# Designing a minibinder against LSm8

The target is the eukaryotic U6 snRNA-associated Sm-like protein LSm8.

Target sequence: MTSSLDTFMNRVISVVTGDGRNIVGMMKGFDQLVNVVLEDSHERVYSESQGVEQIPLGLYIIRGDNM

Starting binder sequence: DEEEEEELTPEEREDFEIAYRIFMNLLNRLIKKHGSKSVKKILKAFAKAYKNAKSAKERLKVLKKAIVDLAKAEKKLAAQ

Structure prediction before any mutation:
Amino acid sequence: MTSSLDTFMNRVISVVTGDGRNIVGMMKGFDQLVNVVLEDSHERVYSESQGVEQIPLGLYIIRGDNM
Amino acid sequence: DEEEEEELTPEEREDFEIAYRIFMNLLNRLIKKHGSKSVKKILKAFAKAYKNAKSAKERLKVLKKAIVDLAKAEKKLAAQ
């Protein structure tokens, strides 16, 4: 099969946004503009003192122009 | 939409359009792969919740929930 977003349905993905945020969640949907919906998502925040902190986002839309 | 939607920010309005597109994409994919009966219960629940929603923000949440429900249904059907 092609390497389309279909292969990531219902899988946990990690996205680095255009503004440098790292968002992790289970991909539940997408469109042709590569906007995606994540379930049980969180943002990873890197801290020199605390390592990786995870901030829950829940049901979150990542816009394709922010990837 | 001409409803009074004072609760939606411009960002939330864009999210609504995106969510609707994603919802339709996934819905159509399930119908094509598994037939319209595969989504009937989910669509009934969505329509009821959407109609009962009291604000644009609630409708957006209902739409996002429907996307998750369809994705879970696809996962279950693919495992059969």

All structures and binding changes here are computational predictions, and none has been confirmed by measurement.

## Helix 4 and the surface it faces

The first mutant changes binder Lys64 to Leu. With this edit, the predicted affinity for the target rises sharply. The starting design cannot be placed reliably on LSm8, whereas the mutant settles with Leu64 against target Val37, Leu59 and Ile61. These side chains form a hydrophobic patch. Burying a charged lysine there would be costly, so leucine probably helps by covering the patch with hydrocarbon. This mutant becomes the current lead.

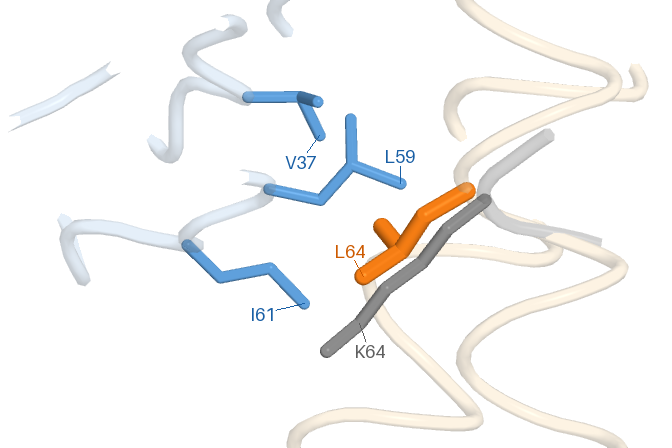
Binder Lys64 to Leu, with the old side chain in gray, the new one in orange, and target Val37, Leu59 and Ile61 in blue. These views use one predicted model apiece and draw its polar contacts as dashes; a bond that most other predictions lack is treated as absent in the text.

With Lys65 to Phe and Ala71 to Gln, the binder is predicted to bind far less tightly than the current lead. Phe65 rests on target Leu59, which the lysine only grazes. Ala71 lies against target Lys28 and makes a backbone hydrogen bond to Asn10, while Gln71 contacts target Met9, Asn10 and Lys28 and hydrogen-bonds to Lys28. The new contacts look reasonable and do not explain so large a loss. Neither edit is kept.

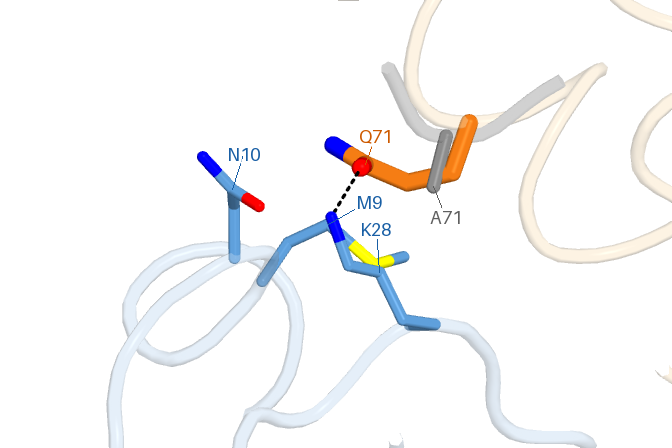
Binder Ala71 to Gln, beside target Met9, Asn10 and Lys28.

The next mutant carries Glu74 to Arg, and is expected to bind about as readily as before. Glu74 only brushes target Met9, whereas arginine lies against it and forms a salt bridge with target Asp6. The cost of desolvating and ordering a long, charged side chain may cancel the benefit. The current lead keeps Glu74.

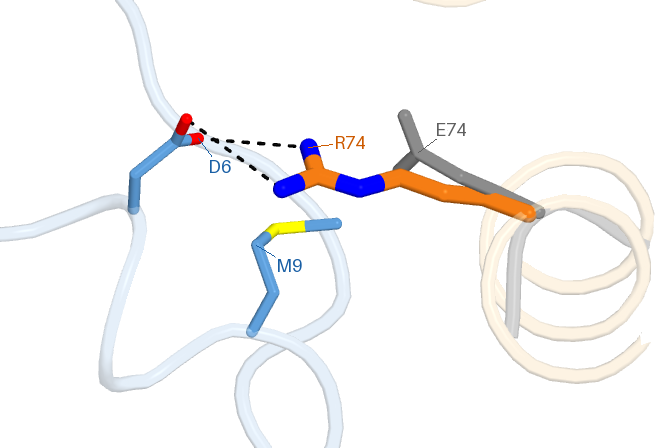
Binder Glu74 to Arg, beside target Asp6 and Met9.

## The hydrophobic patch and helix 2

With Arg29 to Asn and Leu64 to Tyr, computed affinity falls steeply, and no dependable binding arrangement remains. Asparagine cannot reproduce the salt bridge from binder Arg29 to target Asp6, and tyrosine brings a bulky ring and a polar hydroxyl to the position covering the hydrophobic patch. Either could be responsible, and both are discarded.

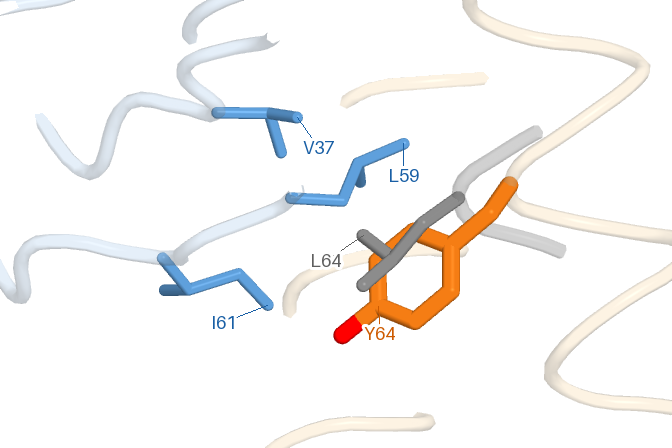
Binder Leu64 to Tyr, with target Val37, Leu59 and Ile61.

With Ile18 to Leu and Val68 to Phe, the modelled binder holds the target much less tightly, and its placement becomes uncertain. In the current lead, Ile18 lies against target Asn35 and Arg63, and Val68 against target Lys28 and Glu39. Both edits preserve hydrophobic character, which suggests that branching or size matters at one or both sites. The current lead stands.

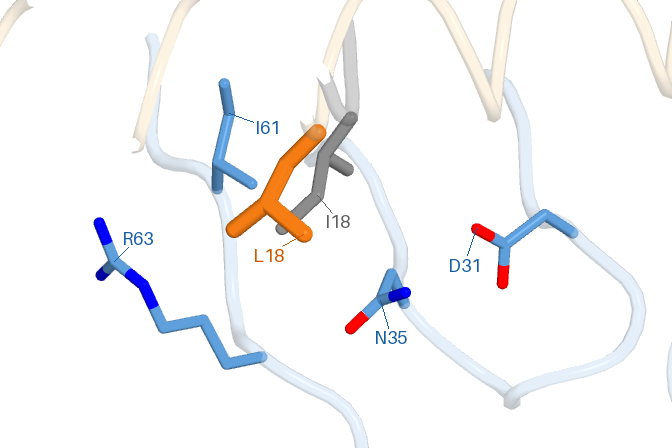
Binder Ile18 to Leu, among target Asp31, Asn35, Ile61 and Arg63.

Next come Glu12 to Asp and Leu64 to Phe; the binder is now predicted to bind far less readily. Position 12 gives up a marginal contact with target Arg63, while Phe64 meets the same hydrophobic patch as leucine. Elsewhere, binder Ile22 and Asn25 gain contacts, but along helix 4 Ile67 loses target Val37, Val68 loses target Lys28, and Lys72 loses its salt bridge to target Glu39. The larger ring may disturb the seating of that helix, although its effect is not isolated. Both edits are dropped.

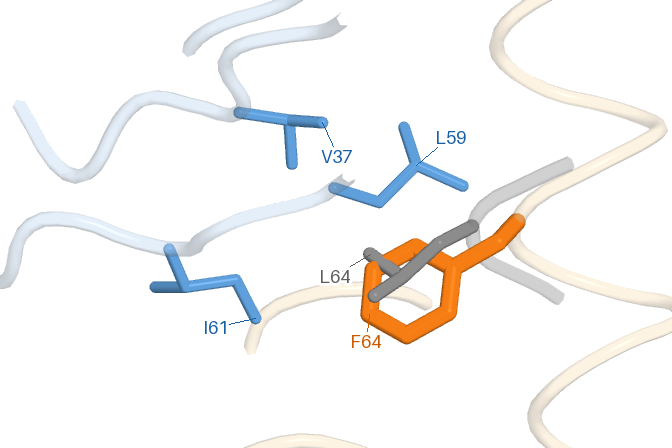
Binder Leu64 to Phe, with target Val37, Leu59 and Ile61.

## Around target Asp6 and Glu39

With Arg29 to Tyr alone, predicted affinity falls sharply. The salt bridge to target Asp6 disappears, and tyrosine finds no lasting partner. Here the loss belongs to a single edit, and the likely reason is that reaching and complementing Asp6 takes a long, positive side chain. The earlier asparagine lacks those properties too. Arg29 stays.

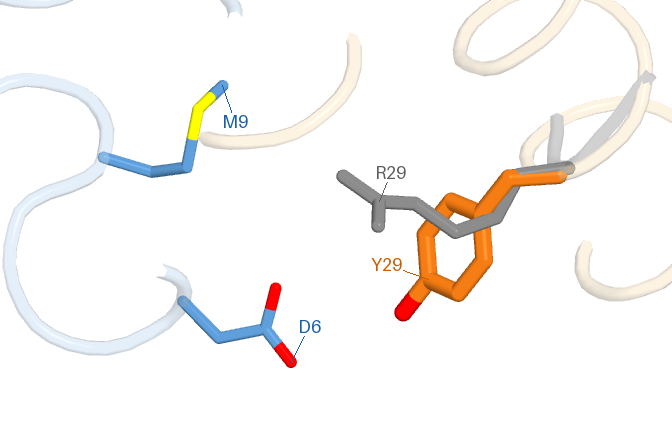
Binder Arg29 to Tyr, near target Asp6 and Met9.

With Asp1 to Ser and Lys72 to Gln, the binder is predicted to bind more tightly. Position 1, in a loop, has no stable target contact in either form. Lys72 forms a salt bridge with target Glu39, whereas Gln72 only skims target Asn10 and Lys28. These contacts do not explain the gain, and neither edit can take sole credit, but that salt bridge appears dispensable. Both edits join Leu64 in the current lead.

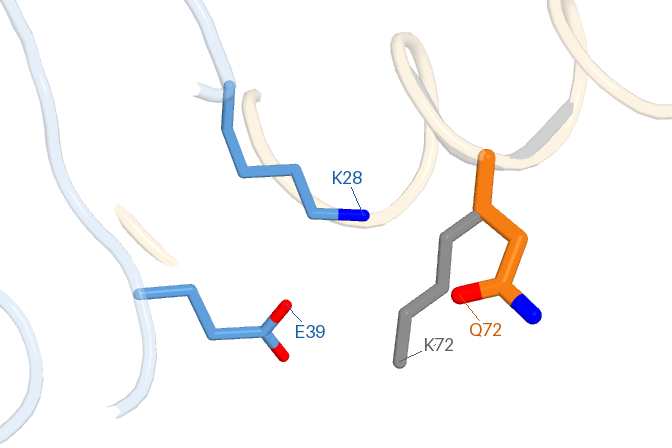
Binder Lys72 to Gln, near target Lys28 and Glu39.

## Around target Leu59 and Ile61

The next mutant pairs Ala19 to Gln with Leu64 to Glu, and is expected to bind much less readily. It has no well-defined position on the target. In the current lead, Ala19 just reaches target Ile61, and Leu64 covers the patch to which Ile61 belongs. Glutamate probably suits that nonpolar surface as poorly as the original lysine, though the larger Gln19 may contribute. Neither edit is retained.

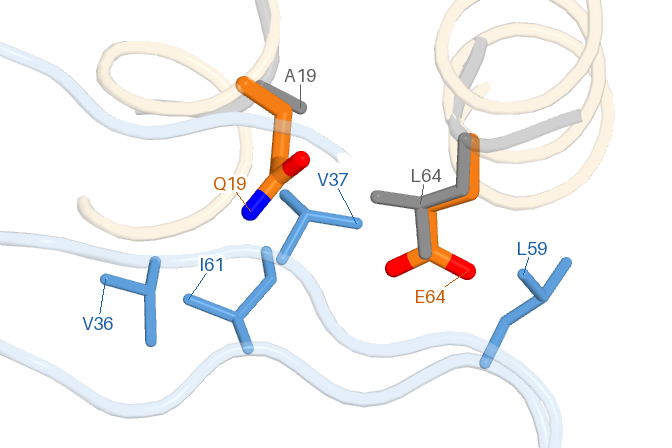
Binder Leu64 to Glu and Ala19 to Gln, laid onto the earlier design's pose, with target Val36, Val37, Leu59 and Ile61.

With Glu14 to Gln and Val68 to His, modelled affinity drops steeply, and again the binder cannot be placed with confidence. Glutamine removes the charge that lets Glu14 pair with target Arg63. Histidine puts a polar ring where the compact valine meets target Lys28 and Glu39. Together with the Phe68 mutant, this hints at limited room at position 68, but each ring comes with another edit. The current lead is unchanged.

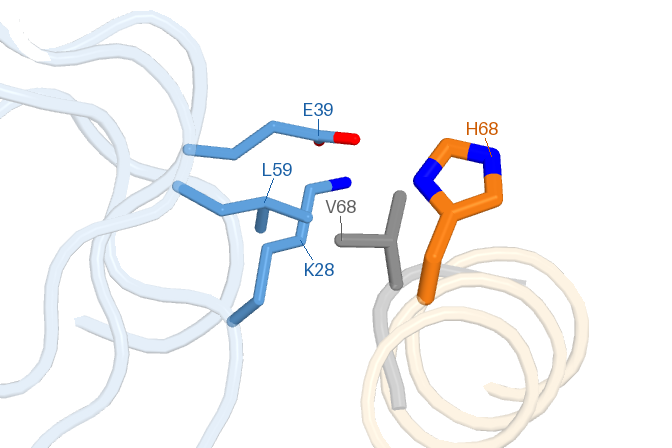
Binder Val68 to His, with target Lys28, Glu39 and Leu59.

## Toward the ends of the binder

Glu74 to Arg returns, now alongside Ser1 and Gln72, and the binder is predicted to bind about as tightly as the current lead. Arginine again replaces a faint touch on target Met9 with fuller packing and a salt bridge to target Asp6. In both backgrounds, the added contacts bring no clear benefit, and the edit is left out.

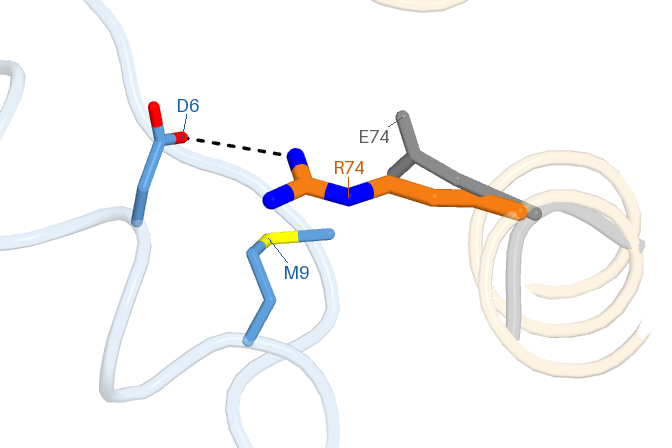
Binder Glu74 to Arg, with target Asp6 and Met9.

Another mutant changes Glu6 to Gly, and is expected to bind much as before. Neither residue makes a persistent target contact from this site in helix 1, which probably explains the indifference. The current lead keeps Glu6.

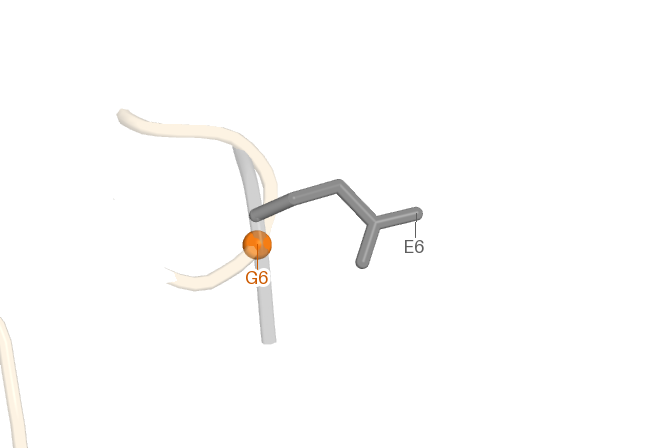
Binder Glu6 to Gly, with no target residue close enough to be drawn.

## The target strand from Lys28 to Asp31

With Arg21 to Tyr and Leu26 to Gln, computed affinity falls. Arg21 lies against target Asp31 and forms a salt bridge with it, whereas tyrosine hardly reaches it. Leu26 only grazes target Met9 and Lys28, while Gln26 rests on target Gly29 and hydrogen-bonds to the Phe30 backbone. Binder Ile22 and Asn25 also gain contacts, and Ile67 loses target Lys28. One reading is that the additions fail to repay the lost charge pair. Both edits are set aside.

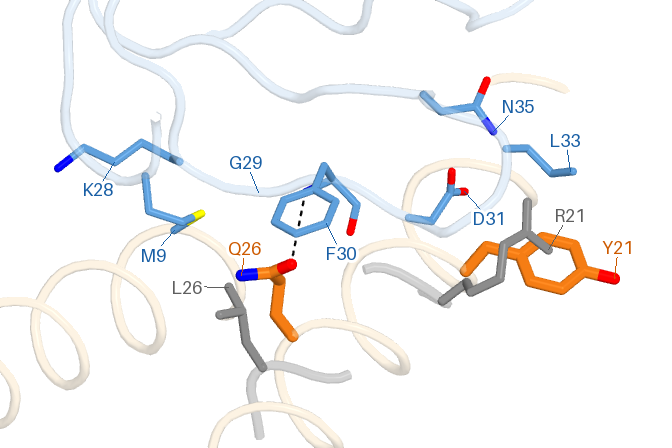
Binder Leu26 to Gln and Arg21 to Tyr, with target residues including Lys28, Gly29, Phe30 and Asp31.

With Asp15 to Glu and Ala71 to Trp, the binder is predicted to bind far less tightly. Glu15 touches target Ile61 and Arg63 but lacks the salt bridge that Asp15 makes to Arg63. Trp71 spreads over target Lys28, Gly29, Phe30 and Val37, without the backbone hydrogen bond to Asn10.

The whole binder also shifts. Its Arg21 and Ile22 lose packing on target Asp31 and Gly29, respectively. Binder Glu11 gives up its bond to target Arg63 and pairs with the target's own Arg21, close to the like charge of target Asp19. The bulky indole may force this move, though the longer acid could share the blame. Neither edit is kept.

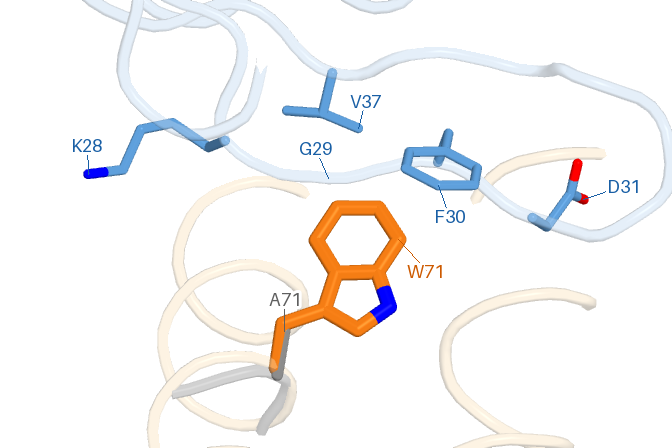
Binder Ala71 to Trp, with the old binder laid onto the new pose, beside target Lys28, Gly29, Phe30, Asp31 and Val37.

Next are Glu11 to Asp and Ala71 to Phe; the modelled binder now binds less readily. Position 11 exchanges a backbone hydrogen bond to target Arg63 for a salt bridge. Phe71 contacts target Met9 and Gly29 in place of Asn10 and Lys28. Binder Lys61 gains hydrogen bonds to the target backbone and Leu64 reaches target Tyr60, but binder Arg21 loses target Asp31 and Ile22 loses target Gly29. As with tryptophan, a ring on helix 4 may come at the expense of helix 2. The current lead stands.

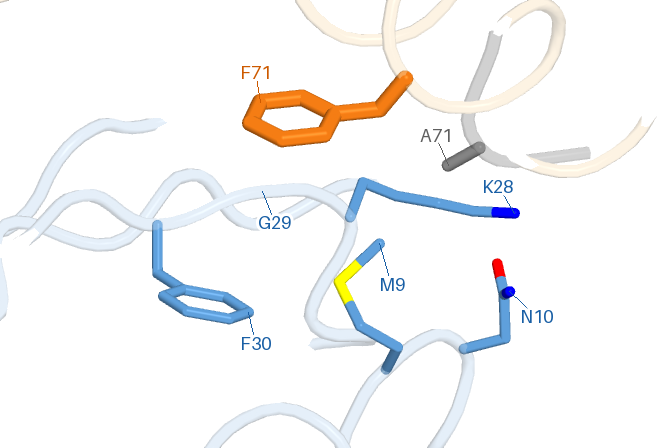
Binder Ala71 to Phe, among target Met9, Asn10, Lys28, Gly29 and Phe30.

With Glu11 to Ile and Ala71 to Glu, predicted affinity falls sharply. Ile11 preserves the backbone hydrogen bond to target Arg63. Glu71 looks well matched locally, touching target Met9, hydrogen-bonding to Asn10 and pairing with Lys28. However, binder Arg29 loses its salt bridge to target Asp6, and Ile67 loses target Lys28. Accommodating a side chain larger than alanine may again cost contacts elsewhere, although Ile11 could play a part. Both edits are discarded.

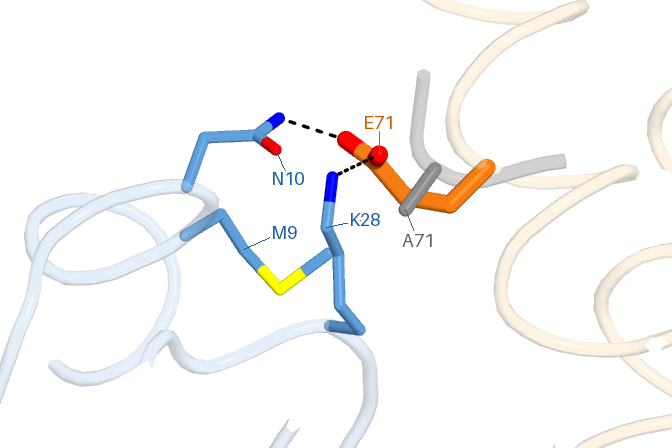
Binder Ala71 to Glu, with target Met9, Asn10 and Lys28.

## The whole interface

The best design overall carries Asp1 to Ser, Lys64 to Leu and Lys72 to Gln. It is predicted to bind far better than the starting design, through a confidently modelled interface on helices 2 and 4.

Final binder sequence: SEEEEEELTPEEREDFEIAYRIFMNLLNRLIKKHGSKSVKKILKAFAKAYKNAKSAKERLKVLLKAIVDLAQAEKKLAAQ

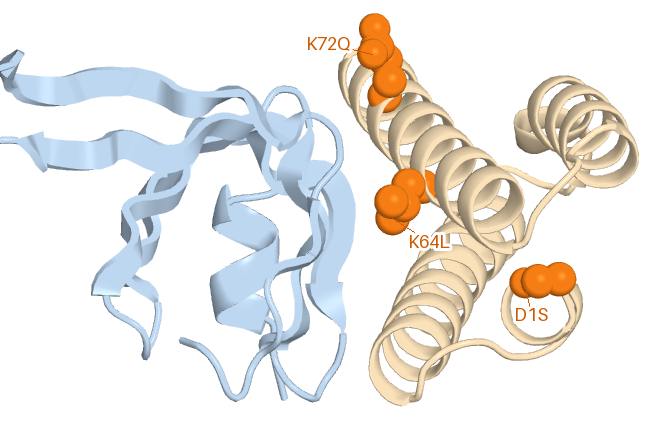
The final complex, with the target in pale blue, the binder in pale orange, and the side chains that differ from the start as orange spheres.

Above all, the predictions favor a medium-sized aliphatic side chain, leucine, at binder position 64, covering target Val37, Leu59 and Ile61. Designs with a charged or aromatic residue there fare much worse. Binder Ile18, Ile22, Ile67 and Val68 supply the surrounding nonpolar packing. Further along, a small Ala71 fits against target Lys28 and Asn10, with binder Lys75 also resting on Asn10. Every larger residue tried at 68 or 71 accompanies weaker predicted binding, though always with a second edit.

Along helix 2, the predictions favor complementary charges: binder Glu14 and Asp15 at target Arg63, where Glu11 adds a backbone hydrogen bond, binder Arg21 at target Asp31, and binder Arg29 at target Asp6. Of these, only Arg29 is tested alone. The predictions argue against giving up these charge pairs, and against adding bulk on helix 4 that gains local contacts while unsettling the rest of the interface.